Side-chain changes in a minibinder against human NLRP14

The surface covered by the binder is largely helical: a patch of phenylalanines and leucines, bordered by charged side chains and a serine-rich loop. It belongs to human NACHT, LRR and PYD domains-containing protein 14 (NLRP14), which the 86-residue minibinder meets with its first and third helices. Nothing here was measured experimentally; all structures and binding effects are computational predictions.

Target sequence: GSHMADSSSSSFFPDFGLLLYLEELNKEELNTFKLFLKETMEPEHGLTPWNEVKKARREDLANLMKKYYPGEKAWSVSLKIFGKMNRKDLCERAKEEINWSAQLE

Starting binder: MTEEEKELEEKAWDAAVKVLKQVKKAAKTADENISEEEIEKFVKKELKKNFKDADQYPESFKETAIMMLVKRFMRLLEKRKAKRAQ

Backbone model:
């Protein structure tokens, strides 16, 4: 079956890619990412699950982002955060790799 | 989302986590002279073993996952080499 042909989203593989990018962050960078994520989530979701985000391992954080930012929104948010946290190398690489994939739909 | 799509997504996520875990393990003990080709073969094998329904997804997404896992392996090796050089 062509489950992708009827959908506007291949969201799992972008979410998988996000996990891999989070794995490239060291511990301090991950904490910085979480703080920017907190700032981003509060206006959009009202009540932030900061206790969950603060304690999240990288894999849990990817799941939380998928929960609150379905589809390609998780990448949008992540790219902005990578830029703010002085990891523009990840931001640029992610845009190239994921935008190519998203455009194929 | 259909039930089939939801099930595939869960399987793919589980497989990706398992492959990443194997990459982290292998990078700790691998011969530092391991080639990028050998790393790629390892990643492809682990992904195929753990992600059997992946053929339902576009190849470009799978190629991206493979590339990123290979780069992760290589970065872990570089960190190991750098610590030894200190």

Every change is made in the binder, and each variant is compared with the parent sequence, the best design up to that point.

1. The variant p.Leu8Ile + p.Met68Asp alters Leu8, which has no stable target contact, and Met68, which rests on target Gly17 and Leu20. Predicted binding is essentially unchanged, and the parent sequence stays. The binder shifts, placing Asp68 against target Phe16, while Ile8 remains unengaged. A carboxylate would ordinarily suit this nonpolar patch poorly, and the contacts do not explain its tolerance.

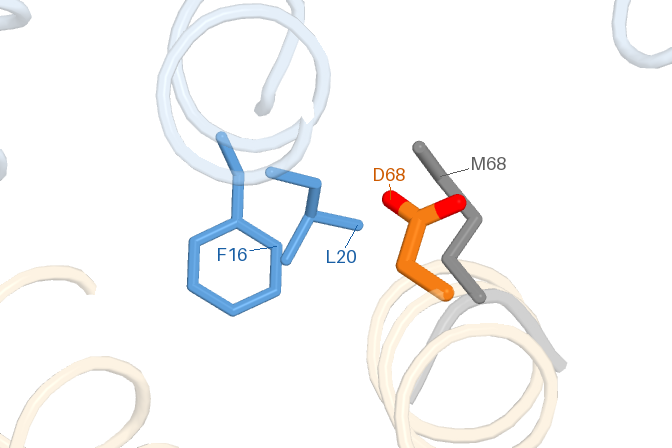
p.Met68Asp near target Phe16 and Leu20, with the old binder overlaid on the new pose, the old side chain gray, the new one orange and target residues blue. In every panel, a dashed line is a polar contact in that particular model; the text counts only contacts that most of the models share.

2. In p.Trp13Phe + p.Arg72Phe, the original tryptophan spans target Phe12, Asp15, Phe16, Leu19, Ala62 and Asn63, and the arginine hydrogen-bonds to the backbone of target Glu23. Computed binding goes up sharply, making this the parent sequence. Binder Phe13 keeps to target Phe12, Asp15 and Phe16, while Phe72 lies against target Leu20 and Glu23. Binder Glu9 also engages the target's Ser10 and Ser11. The phenyl rings probably fit the hydrophobic patch better, although their contributions cannot be separated.

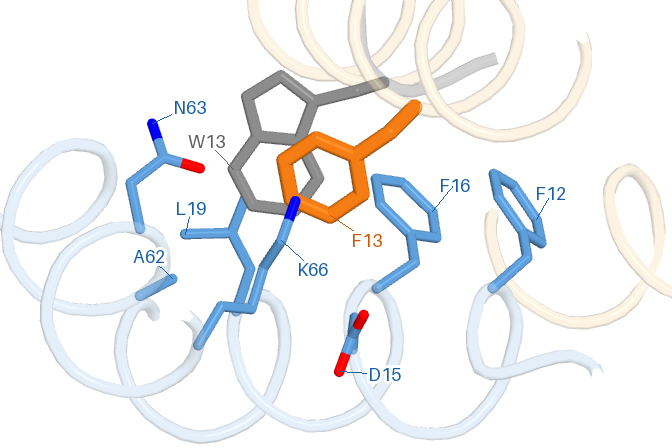
p.Trp13Phe among target Phe12, Asp15, Phe16, Leu19, Ala62 and Asn63.

3. With p.Glu9Leu + p.Phe72Leu, the binder exchanges the glutamate hydrogen-bonded to target Ser10 and Ser11 and the ring covering target Leu20 and Glu23. The variant scores far below the parent sequence and is discarded. No reliable pose emerges, so any explanation is tentative: leucine cannot form side-chain hydrogen bonds and offers less surface than phenylalanine.

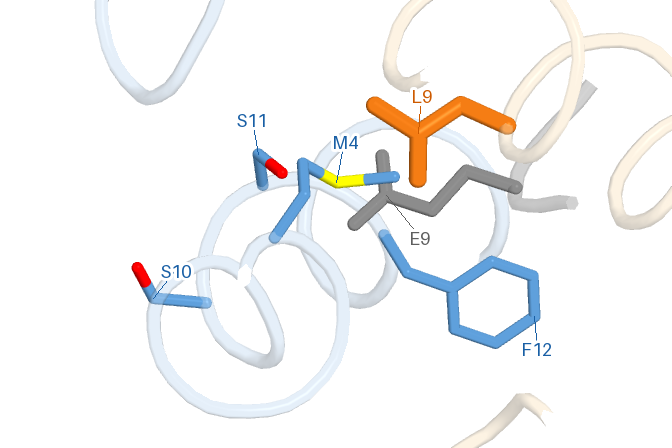
p.Glu9Leu beside target Ser10, Ser11 and Phe12.

4. The combination p.Glu9Asp + p.Ala16Gly + p.Phe61Met affects the same glutamate, Ala16 on target Phe12 and Phe16, and Phe61 on target Phe12 and Phe13. Predicted binding is about the same, so the parent sequence stands. All the new residues merely graze the target in a shifted pose. Fresh packing of binder Phe13 against target Leu19, Glu59 and Ala62 may compensate.

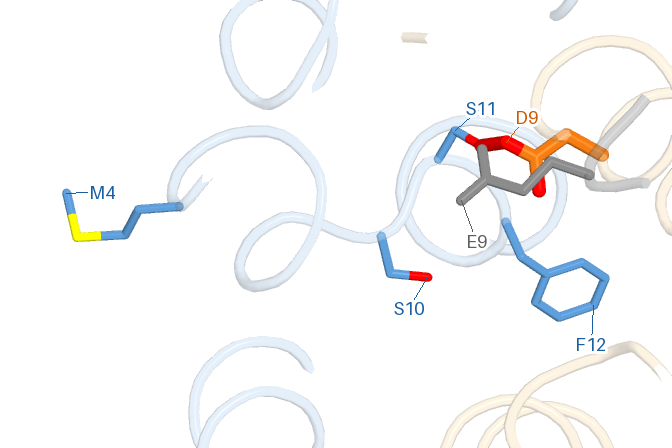
p.Glu9Asp beside target Ser10, Ser11 and Phe12.

5. In p.Met1Gln + p.Glu9Asp, the changes fall on the terminal methionine, which brushes target Ser9, and again on the glutamate bonded to target Ser10 and Ser11. Predicted binding is improved, and this becomes the parent sequence. Asp9 retains those hydrogen bonds and adds one to the Ser11 side chain, while Gln1 only skims the serines. The shorter carboxylate plausibly fits here, though variant 4 suggests that any benefit depends on the accompanying changes.

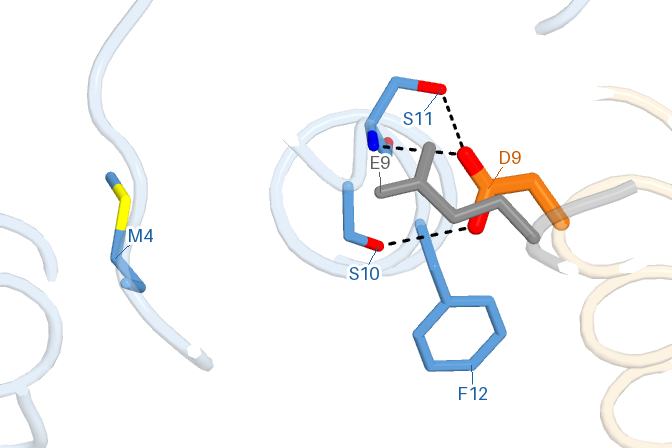
p.Glu9Asp with target Met4, Ser10, Ser11 and Phe12.

6. Next, p.Ala16Thr + p.Phe61Trp enlarges two residues that share target Phe12, with Ala16 also touching target Phe16 and Phe61 touching target Phe13. Predicted binding is weaker, and the variant is dropped. Thr16 keeps only Phe16 and Trp61 only Phe12. The pose moves, breaking the bond from binder Asp9 to the target Ser11 backbone, which suggests crowding around the aromatic cluster.

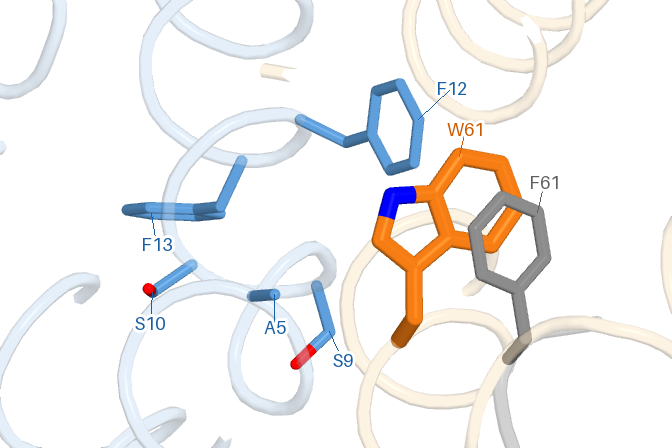
p.Phe61Trp near target Ser10, Phe12 and Phe13.

7. The pair p.Phe72Ser + p.Arg75Leu replaces the ring on target Leu20 and Glu23 and an arginine that forms salt bridges with target Glu24 and Glu97, close to target Arg93. Computed binding goes down, leaving the parent sequence in place. Ser72 hardly reaches Leu20, and Leu75 touches Glu24 without pairing its charge. Lost hydrophobic cover and lost salt bridges could each be responsible.

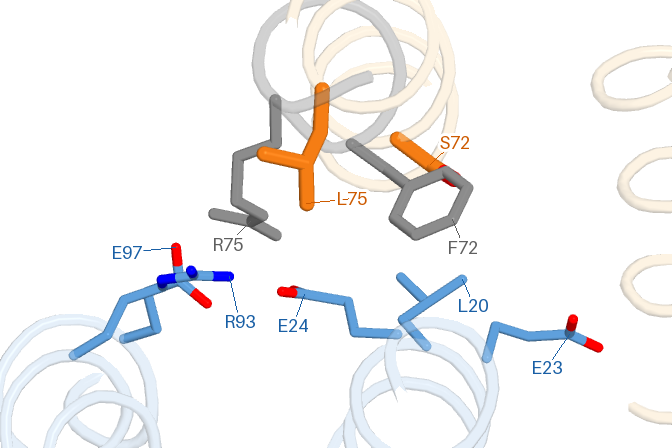
p.Arg75Leu and p.Phe72Ser with target Leu20, Glu23, Glu24, Arg93 and Glu97.

8. In p.Leu20Met + p.Lys71Phe + p.Lys79Tyr, the original leucine contacts target Phe16, Leu19, Leu20 and Glu23, Lys71 has no lasting partner, and Lys79 hydrogen-bonds to the target Glu24 backbone. The variant scores below the parent sequence and is not retained. Met20 keeps the leucine's partners, but Phe71 scarcely meets target Glu97 and Tyr79 is unengaged. Binder Asp9 also loses hydrogen bonds, so weakened polar anchoring may explain the result.

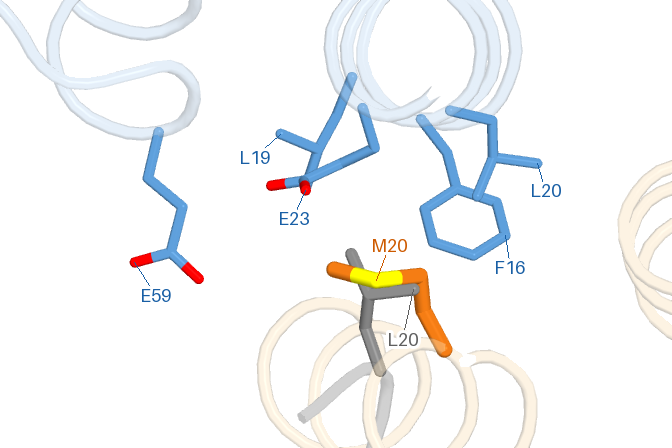
p.Leu20Met among target Phe16, Leu19, Leu20 and Glu23.

9. The changes p.Phe13Leu + p.Phe61Trp act on binder Phe13, now against target Phe12, Asp15, Phe16 and Leu19, and on Phe61, against target Phe12 and Phe13. They are predicted to diminish binding and are not carried forward. In a displaced pose, Leu13 meets only target Leu19 and Asn63, Trp61 keeps only Phe12, and binder Asp9 approaches the like-charged target Asp15. Poorer aromatic packing and repulsion are both plausible causes.

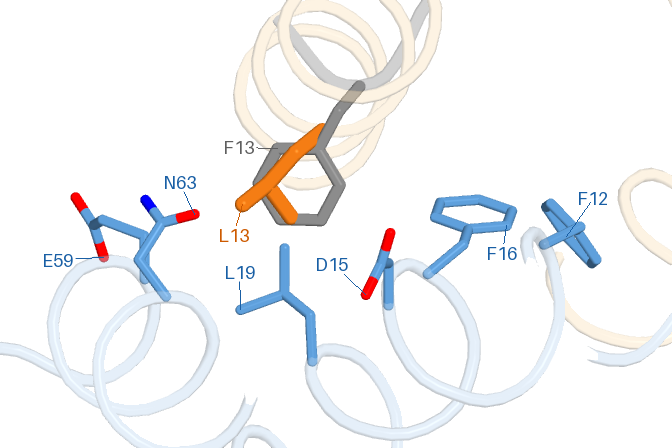
p.Phe13Leu near target Phe12, Asp15, Phe16, Leu19 and Asn63.

10. With p.Glu5Met + p.Phe61Met, methionine replaces both a glutamate lacking a stable partner and the ring on target Phe12 and Phe13. Predicted binding is effectively unchanged, and the parent sequence is kept. Met5 reaches target Ser9, while Met61 and binder Ala65 lie against target Phe12. A flexible nonpolar side chain appears adequate at position 61.

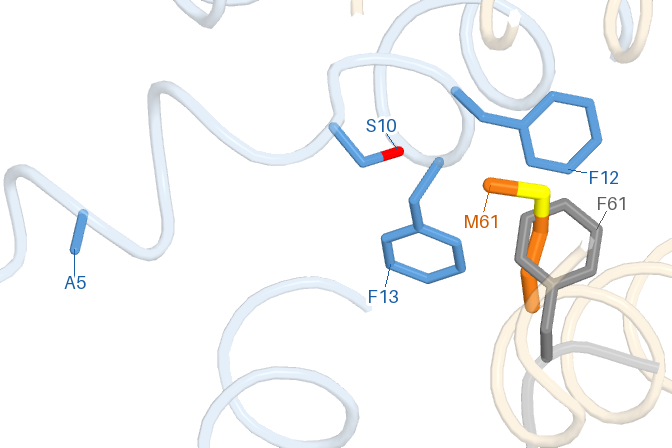
p.Phe61Met near target Ser10, Phe12 and Phe13.

11. In p.Phe13Arg + p.Phe72Tyr, the residues replaced are the ring on target Phe12, Asp15, Phe16 and Leu19 and the ring on target Leu20 and Glu23. Predicted binding is much weaker, so the variant is set aside. Tyr72 preserves its predecessor's contacts, but Arg13 touches only target Asn63, and the shifted binder's Asp9 trades serine hydrogen bonds for target Lys66. A charge at this largely hydrophobic site is the likelier cause, though it is not tested alone.

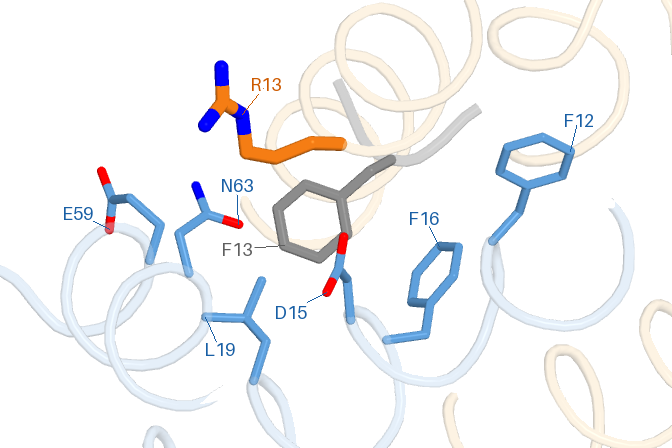
p.Phe13Arg near target Phe12, Asp15, Phe16, Leu19 and Asn63.

12. The variant p.Ala16Gln + p.Pro58Tyr + p.Lys71Asn changes the alanine on target Phe12 and Phe16, together with a loop proline and a lysine that make no persistent contact. Predicted binding is reduced, and the parent sequence remains. Tyr58 and Asn71 add little contact. Gln16 gains target Asp15 and a hydrogen bond to the Phe16 backbone, yet the pose moves and binder Asp9 loses serine bonds. The longer side chain may push the helix out of place.

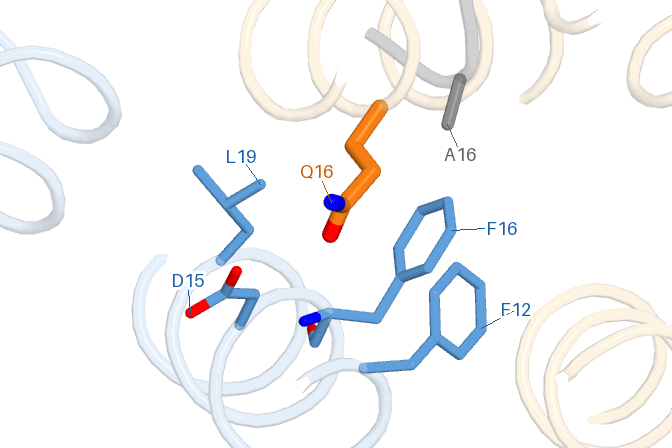
p.Ala16Gln among target Phe12, Asp15, Phe16 and Leu19.

13. On the third helix, p.Ser60Leu + p.Phe61Ile + p.Thr64Trp replaces an unengaged serine, the ring on target Phe12 and Phe13, and a threonine on target Phe13. The variant scores level with the parent sequence and does not replace it. Leu60 meets target Phe13, Ile61 keeps the ring's partners, and Trp64 spreads over target Phe12, Phe13, Phe16, Gly17 and Trp100, hydrogen-bonding to the Glu97 backbone. As the pose shifts, binder Met68 leaves target Phe13 and Phe16, perhaps cancelling the gain.

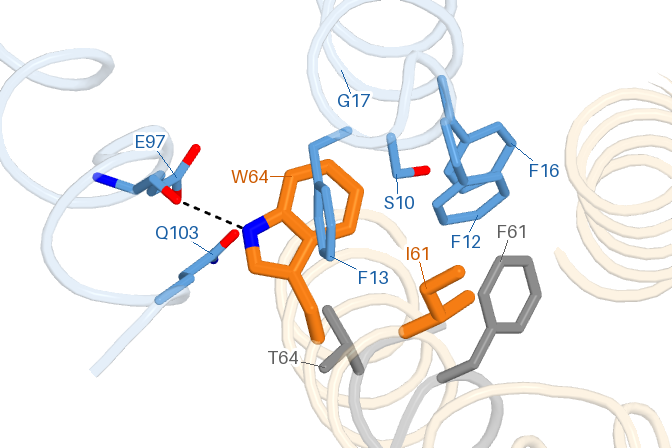
p.Thr64Trp and p.Phe61Ile with target Phe12, Phe13, Phe16, Gly17 and Glu97.

14. In p.Asp9Glu + p.Phe61Glu, glutamate replaces the aspartate bonded to target Ser10 and Ser11 and the ring on target Phe12 and Phe13. Computed binding goes down, and neither change is kept. The binder repositions: Glu9 pairs with target Lys66, and Glu61 hydrogen-bonds to target Ser11 and the backbone of Phe12 and Phe13. Binder Phe13 leaves target Phe12 and Phe16, so the new polar bonds seem not to repay the lost packing.

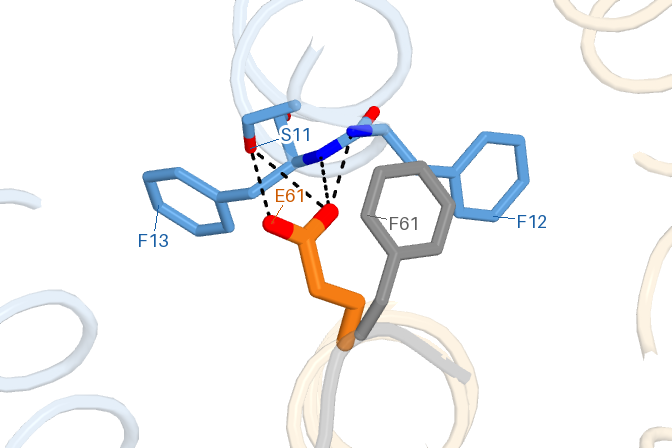
p.Phe61Glu with target Ser11, Phe12 and Phe13, the old binder overlaid on the new pose.

15. The set p.Ala16Tyr + p.Leu20Met + p.Ser60Lys alters the alanine on target Phe12 and Phe16, the leucine on target Phe16, Leu19, Leu20 and Glu23, and an unengaged serine. It is predicted to diminish binding greatly and is discarded. In the altered pose, Tyr16 keeps only target Phe16, Met20 loses that residue, and Lys60 reaches target Leu104. Binder Asp9 again loses serine bonds. As in variants 6 and 12, bulk at position 16 is a likely obstacle.

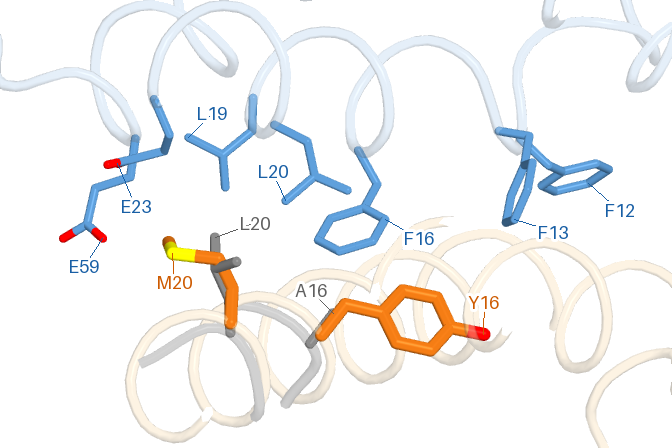
p.Leu20Met and p.Ala16Tyr with target Phe12, Phe16, Leu19, Leu20 and Glu23.

16. With p.Phe61Met + p.Thr64Gly + p.Glu78Lys, the changes reach the ring on target Phe12 and Phe13, the threonine on target Phe13, and a glutamate with no stable contact. Predicted binding is stronger, and this becomes the parent sequence. Met61 and binder Ala65 rest on target Phe12, Gly64 only brushes target Phe13, and Lys78 finds no partner. Variant 10 had similar Phe12 packing without benefit, which hints at Gly64 or Lys78, but the contacts give no clear explanation.

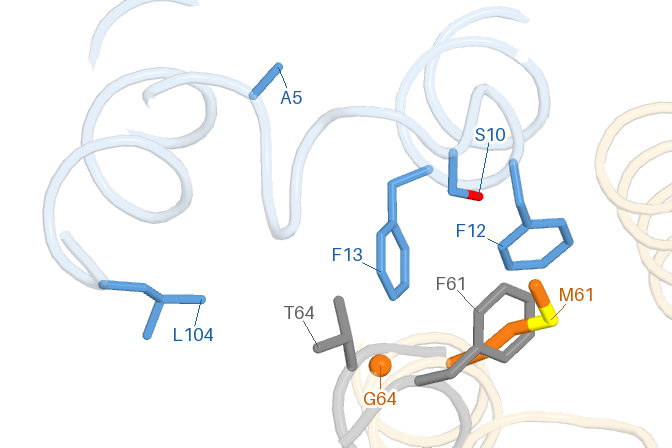
p.Phe61Met and p.Thr64Gly near target Phe12, Phe13 and Leu104.

17. In p.Phe13Tyr + p.Phe72Leu, the original rings lie on target Asp15, Phe16 and Leu19 and on target Leu20 and Glu23, respectively. The variant scores below the parent sequence, which is retained. Tyr13 loses Leu19, and Leu72 makes only glancing contact with target Leu20 and Glu24. Both positions appear to cover the target's leucines less well.

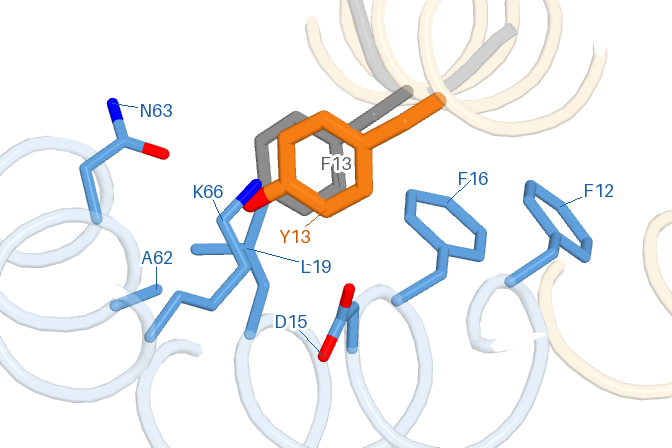
p.Phe13Tyr among target Phe12, Asp15, Phe16 and Leu19.

18. The pair p.Lys24Ala + p.Leu69Met replaces the lysine salt-bridged to target Glu23 and the leucine on target Phe16. Predicted binding is greatly reduced, and the variant is dropped. The complex cannot be modelled with confidence. Loss of the charge pair or disturbed packing at Phe16 could be responsible.

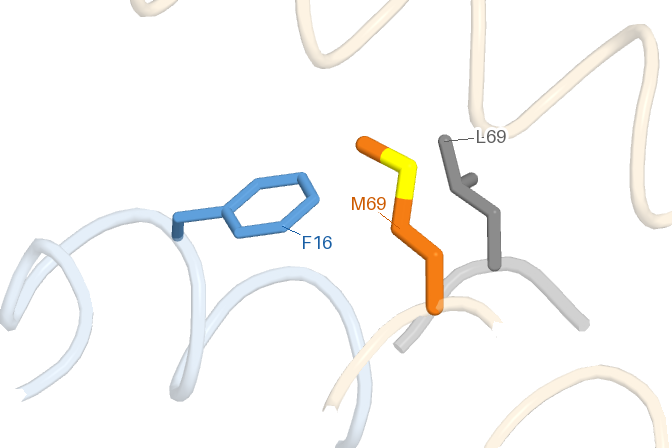
p.Leu69Met beside target Phe16.

The best design is variant 16, which scores far above the starting binder and has a confidently predicted interface. It carries p.Met1Gln + p.Glu9Asp + p.Trp13Phe + p.Phe61Met + p.Thr64Gly + p.Arg72Phe + p.Glu78Lys.

Final binder: QTEEEKELDEKAFDAAVKVLKQVKKAAKTADENISEEEIEKFVKKELKKNFKDADQYPESMKEGAIMMLVKFFMRLLKKRKAKRAQ

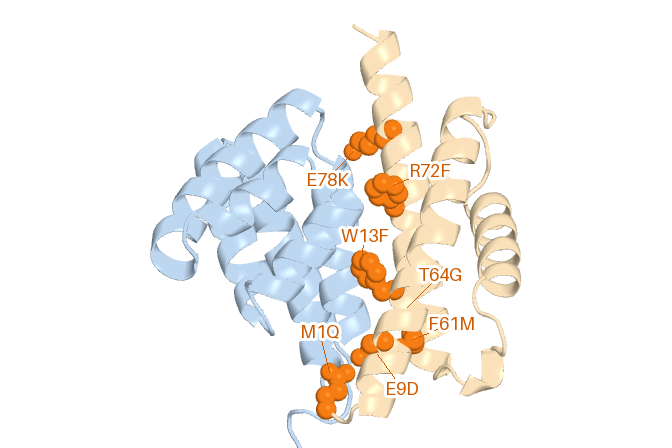
The final complex, with the target pale blue, the binder pale orange and side chains that differ from the start as orange spheres.

The predictions favor close nonpolar coverage of target Phe12, Phe13, Phe16, Leu19 and Leu20. On the binder, this means phenylalanine at positions 13 and 72, a small residue at 16, leucine at 20 and 69, and a moderately sized hydrophobic residue at 61. Positions 64 and 68 also touch this patch but appear more tolerant. Around the rim, the favored design pairs binder Asp9 with target Ser10 and Ser11, and binder Lys21, Lys24 and Arg75 with target Glu59, Glu23 and Glu97, respectively.

The predictions argue against enlarging position 16, placing tryptophan at 61, introducing charge at 13 or 61, shrinking 72 or removing the rim's salt bridges. Because the changes were made in combination, these preferences are inferences, and added contacts seem to offer little when they displace the binder from its existing ones.